The target was the Dicer dsRNA-binding fold domain of Dicer-like protein 1 from Aspergillus clavatus.

Target sequence: AIAILARYASSLQYEKETTPQATYVVQSVGNTYVCEVILPEKSPIRGLTGSPAIRKSIAKQSAAFDTCLLLRRHKLLDDFFKSIYHKRLPA

Starting minibinder sequence: MSEKEKAAAKAANVEIMKKRIENFAKKNIEMYREEAEEKAKKEGKGKDVEKAVEEKKKEFAEILDEEYDDMKKAMDEDS

All structures and effects on binding were computed, not measured, and reflect a structure prediction model's assessment of the interface.

## Design 1: R20K+K56H+D70E

In the starting binder, the first template, Arg20 contacted target Ile58, Ser62 and Phe65, Lys56 formed a salt bridge with target Asp79, and Asp70 hydrogen-bonded to the backbone of target Ala1–Ala3. The calculation favored the design, which became the template. Lys20 kept the same partners, while His56 traded the salt bridge for a hydrogen bond to the Asp79 backbone and contact with target Phe80. Glu70 retained the backbone bonds and also lay against target Ile2. The added packing may have helped, although no mutation was isolated.

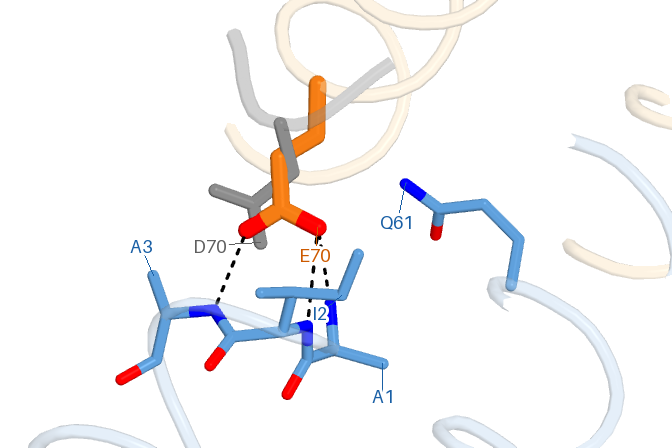
D70E beside target Ala1, Ile2, Ala3 and Gln61, with the old side chain gray, the new one orange and target residues blue. These views use one predicted model apiece and draw its polar contacts as dashes; some don't hold up in repeat predictions, and the text doesn't count them.

## Design 2: A36V+H56F+F60L

Binder His56 touched target Asp79 and Phe80, Phe60 rested on target Phe81, and Ala36 had no stable partner. This combination was disfavored and set aside. Phe56 and Leu60 preserved the packing partners, but phenylalanine could not hydrogen-bond to the Asp79 backbone, and binder Glu35 lost its salt bridge to target Arg72. Either loss may have contributed.

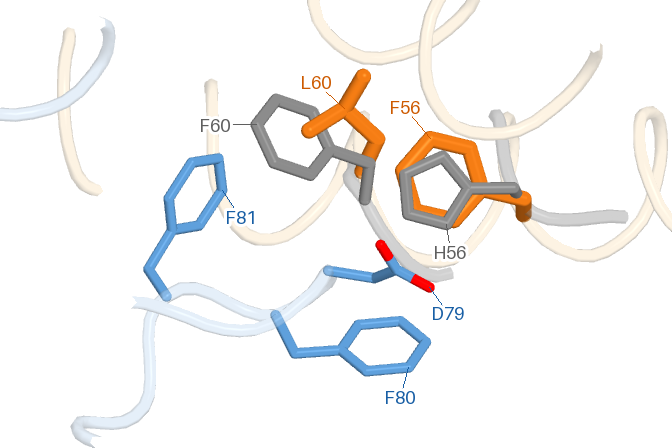
H56F and F60L with target Asp79, Phe80 and Phe81.

## Design 3: G46E+M71G+M75I

Binder Met75 grazed target Ser57 and Ile58, whereas Gly46 and Met71 made no lasting target contact. The design was favored by the calculation and carried forward. Of the new residues, only Ile75 brushed the target, at Ser57, but binder Asp78 gained backbone-mediated hydrogen bonds with target Arg55 and Ser57. The end of the binder's second helix may have settled more closely against the target.

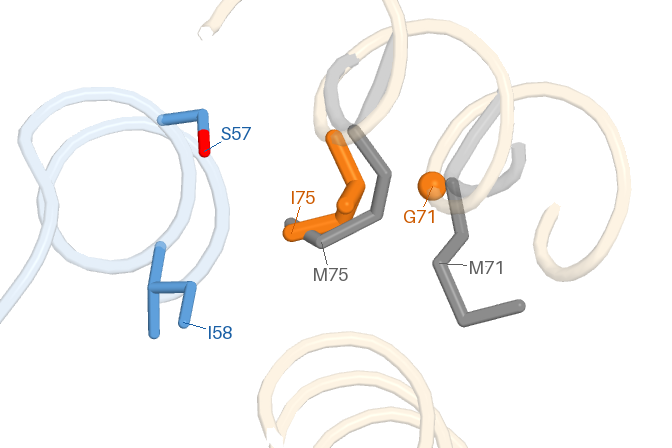
M75I and M71G with target Ser57 and Ile58.

## Design 4: N13D+K73A+A74E

Binder Asn13 lay against target Ile58, Ala74 skimmed target Ser57 and Gln61, and Lys73 had no regular partner. The calculation showed no clear preference, so the template stayed. Asp13 and Glu74 formed salt bridges with target Arg55 and Lys60, respectively. Binder Met17 and Lys20, however, both left target Ile58, which may have offset the new charge pairs.

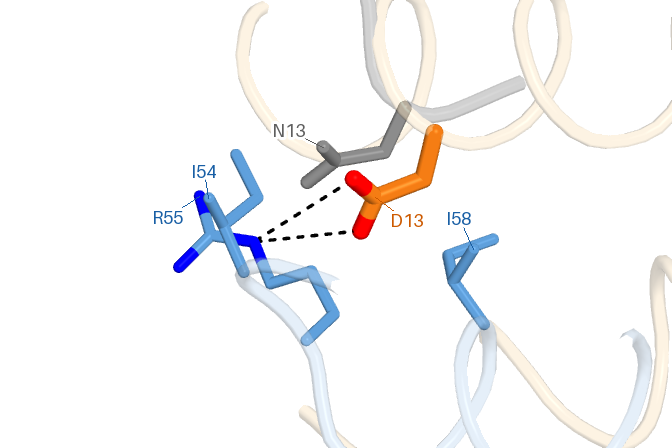
N13D with target Ile54, Arg55 and Ile58.

## Design 5: E59K+Y68E+E77K

Of these residues in the binder's second helix, only Glu59 consistently touched the target, at Phe80. Predicted binding was essentially unchanged, and the mutations were dropped. Lys59 also lay against Phe80, suggesting that this contact used the side chain's hydrocarbon portion regardless of charge.

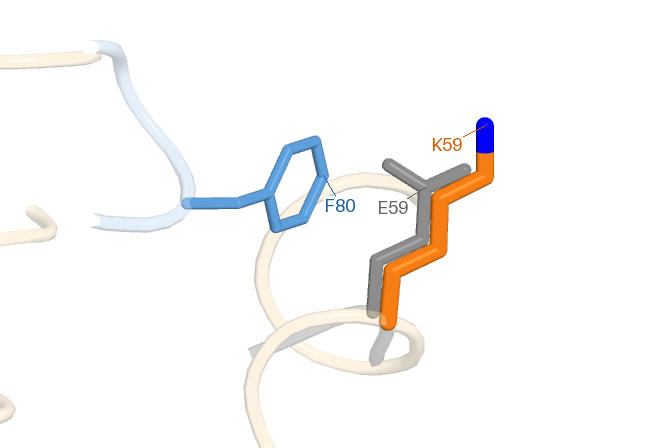
E59K with target Phe80.

## Design 6: E15K+A25G+K27N

In the binder's first helix, Lys27 rested on target Leu69, while Glu15 and Ala25 lacked stable target contacts. The design was neither favored nor disfavored, and the template was retained. Asn27 still reached Leu69, so a long, positive side chain appeared unnecessary there.

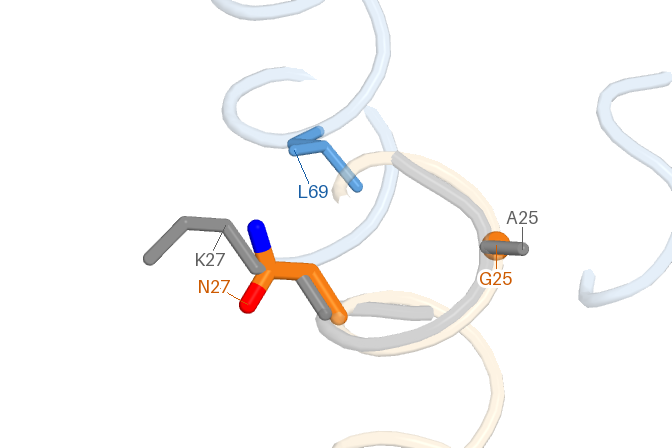
K27N and A25G with target Leu69.

## Design 7: Y32D

Binder Tyr32, in the first helix, leaned on target loop residue Asp79. The calculation disfavored its replacement, which was not kept. Asp32 gave up that contact for a salt bridge with target Arg72, and binder Phe24 and Asp78 lost some contacts farther away. The charge pair apparently could not replace the ring's packing, and a carboxylate near Asp79 may also have been repulsive.

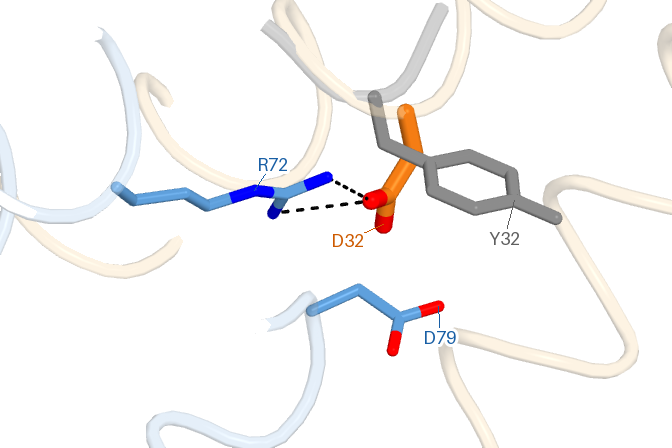
Y32D with target Arg72 and Asp79.

## Design 8: H56S+E59W+D78T

Binder His56 contacted target Asp79 and Phe80, and Glu59 shared the latter. Binder Asp78 formed a salt bridge with target Arg55 and hydrogen bonds with target Ser57. The design was slightly disfavored, leaving the template in place. Ser56 lost steady contact with the target and Thr78 only grazed Ser57, while Trp59 covered Asp79 and Phe80. The large indole may have partly compensated for those losses.

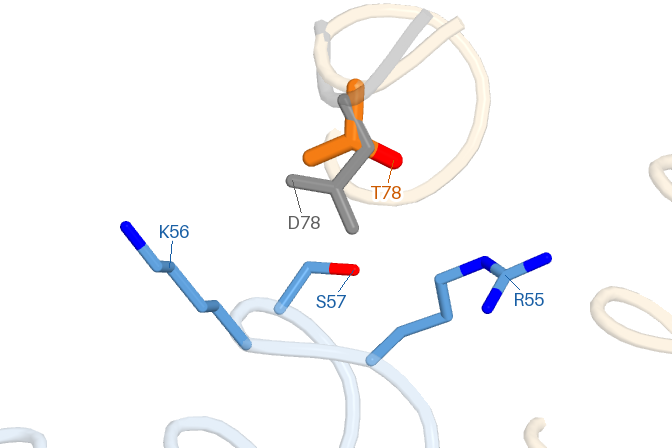
D78T with target Arg55, Lys56 and Ser57.

## Design 9: E38A

Glu38, in the binder's first helix, had no persistent target partner. The calculation was indifferent to the mutation, and it was not adopted. Ala38 also stayed clear of the target, consistent with a position that contributed little to the interface.

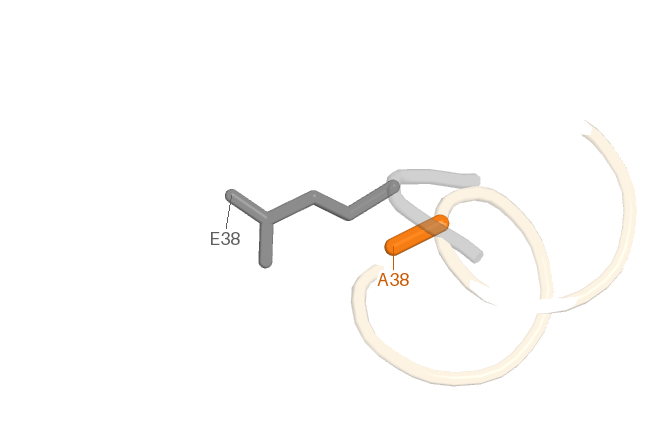
E38A, with no target residue near enough to be drawn.

## Design 10: Y32N+E67Y+E70N

Binder Tyr32 touched target Asp79, Glu67 engaged target Ala1 and Phe65, and Glu70 hydrogen-bonded to target Gln61 and the Ala1–Ala3 backbone. The calculation strongly disfavored this design, and it was discarded. Asn32 and Asn70 made only glancing contacts, and Tyr67 lay against target Ile4 and Phe65 without bonding to Ala1. Losing both carboxylates at the target's N-terminus probably added to the cost of removing Tyr32.

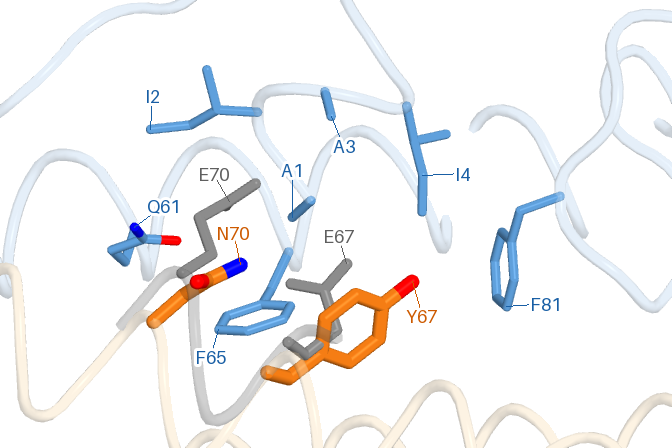
E67Y and E70N with target Ala1–Ile4, Gln61, Phe65 and Phe81.

## Design 11: V14K+F60L+D69K

Binder Phe60 sat against target Phe81, while Val14 and Asp69 had no stable partners. The computed outcome roughly matched the template, which was kept. Leu60 only brushed target Asp79 and Phe81, but binder Ile63 gained contact with Phe81, perhaps filling in. This tolerance suggested that F60L was not the main liability in design 2.

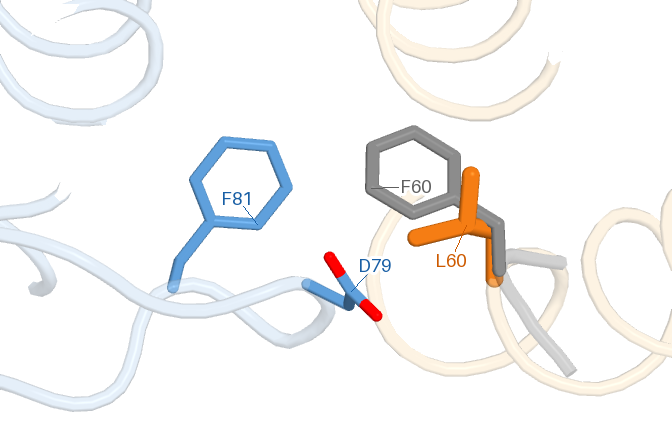
F60L with target Asp79 and Phe81.

## Design 12: K18E+D48E+D69K

None of binder Lys18, Asp48 and Asp69 steadily touched the target. Their replacement made no appreciable difference to the calculation, and the template stood. The new residues also remained outside the interface, which probably explained why the charge reversals were tolerated.

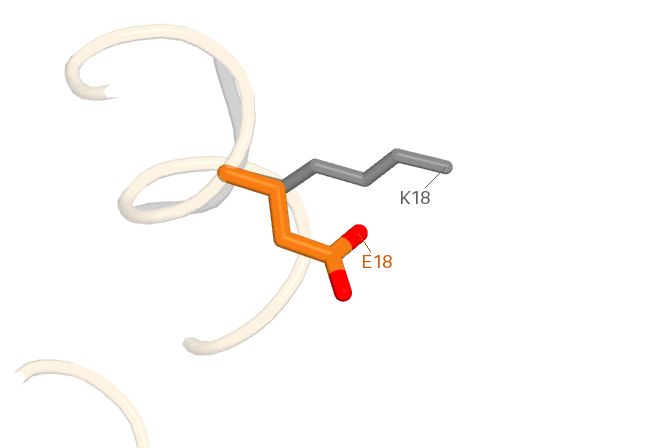
K18E, with no target residue close enough to show.

## Design 13: N13D+N23E+E55K

Binder Asn13 contacted target Ile58, whereas Asn23 and Glu55 had no consistent partners. The result was neutral, and the mutations were not carried forward. Asp13 again paired with target Arg55, while binder Lys20 lost its packing against target Ile58 and Ser62. As in design 4, a salt bridge seemed to be gained at the expense of nearby packing.

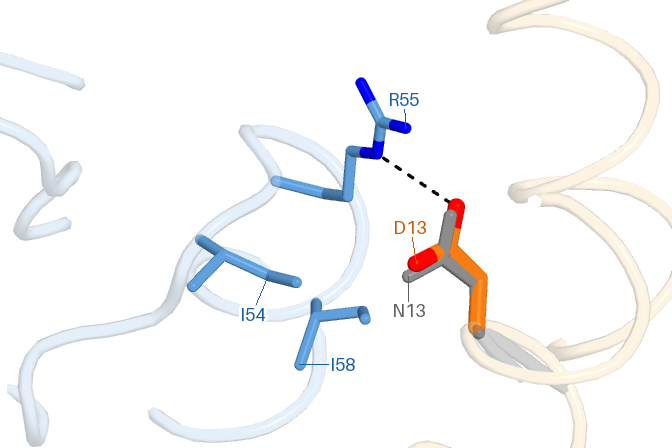
N13D alongside target Ile54, Arg55 and Ile58.

## Design 14: H56Y

In the template, binder His56 lay against target Asp79 and Phe80 without the backbone hydrogen bond seen in design 1. Tyrosine was favored by the calculation, giving a new template. Tyr56 kept both contacts and bonded to the Asp79 backbone. Elsewhere, binder Ile16 reached target Ile54 and binder Asn28 bonded to target Arg72. A ring bearing a hydrogen-bond donor appeared to suit this loop: phenylalanine lacked the donor, serine lacked the reach, and histidine bonded in only some designs.

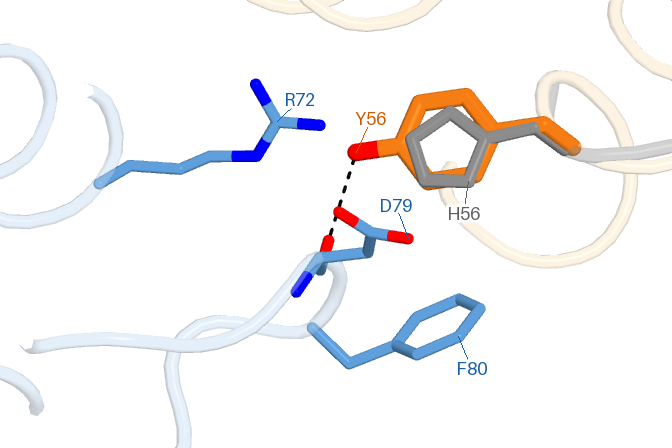
H56Y with target Arg72, Asp79 and Phe80.

## Design 15: E59Q+E70D+I75M

Binder Glu59 touched target Phe80, Ile75 touched target Ile58, and Glu70 bridged target Gln61 and the Ala1–Ala3 backbone. The calculation disfavored the set, so the template was unchanged. Gln59 and Met75 kept their partners, but Asp70 merely skimmed Gln61, making it the likeliest cause. Aspartate had reached the N-terminal backbone in the starting binder, so its shorter side chain may have made those bonds less dependable.

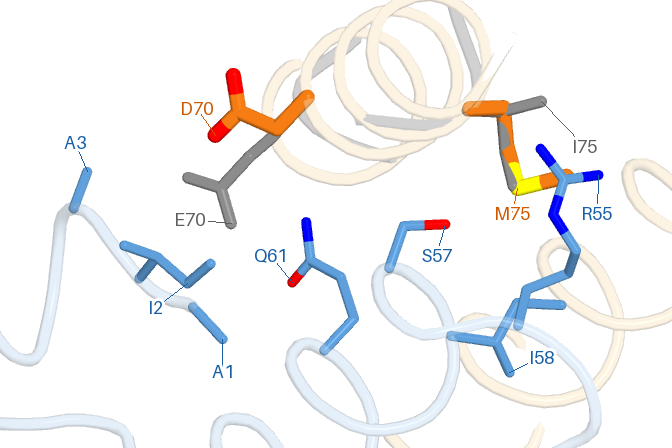
E70D and I75M with target Ala1–Ala3, Arg55, Ser57, Ile58 and Gln61.

## Design 16: F24L+K27I+E70Q

Binder Phe24 nestled among target Phe65, Leu69 and Phe81, Lys27 touched target Leu69, and Glu70 held the target's N-terminus and Gln61. The design was heavily disfavored and was not retained. Leu24 lost Phe65, Ile27 added target Arg73, and Gln70 only grazed target Ala1 and Ala3. Binder Ile16 and Met17 also left target Ile58. Loss of the aromatic ring, the carboxylate or both probably outweighed a new salt bridge between binder Lys20 and target Asp66.

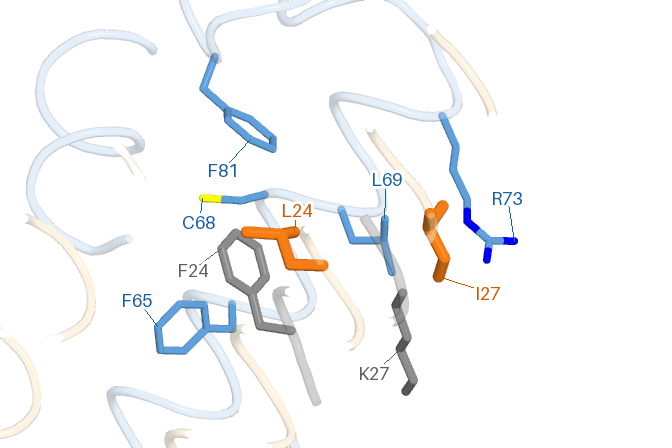
F24L and K27I with target Phe65, Cys68, Leu69, Arg73 and Phe81.

## Overall result

Design 14 was the best overall, carrying R20K+G46E+K56Y+D70E+M71G+M75I relative to the start. The calculation strongly favored it over the starting binder and predicted its interface with confidence.

Final sequence: MSEKEKAAAKAANVEIMKKKIENFAKKNIEMYREEAEEKAKKEGKEKDVEKAVEEYKKEFAEILDEEYDEGKKAIDEDS

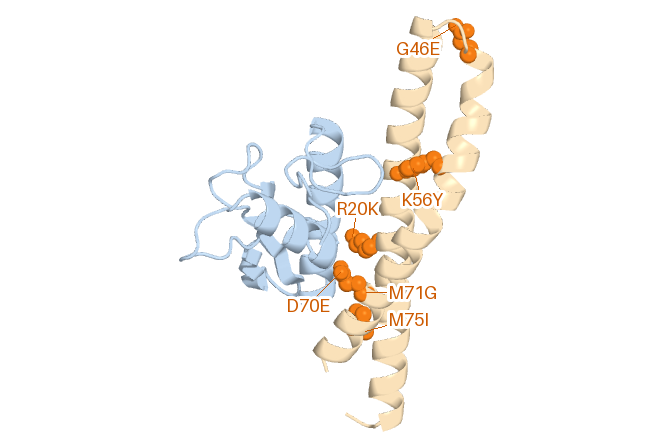
The final complex, with the target pale blue, the binder pale orange and side chains that differ from the start as orange spheres.

## What the predictions favored

The predictions favored a first helix that covered the target's nonpolar surface, with binder Ile16, Met17 and Lys20 on target Ile58, Ile21 on target Phe65, and aromatic Phe24 among target Phe65, Leu69 and Phe81. Against the target's Asp79–Phe81 loop, single mutations supported tyrosine at binder positions 32 and 56, probably for packing at both and a backbone hydrogen bond at 56. Binder positions 27, 59 and 60 appeared more permissive.

Acidic binder residues bordered this core: Glu67 and Glu70 at the target's N-terminus, Asp78 at target Arg55 and Ser57, and Glu34 and Glu35 near target Arg72, Arg73 and Lys75. Glutamate seemed best at position 70, plausibly because its length and charge suited the exposed amides at the start of a helix. It was never varied alone, however, and this chain end may differ in the full-length protein.

The calculations argued against replacing binder Tyr32 with a small polar residue and, on evidence from combined mutations, against shortening or neutralizing Glu70, shrinking Phe24, or removing the ring or donor at position 56. New salt bridges brought no predicted benefit when existing packing was lost alongside them.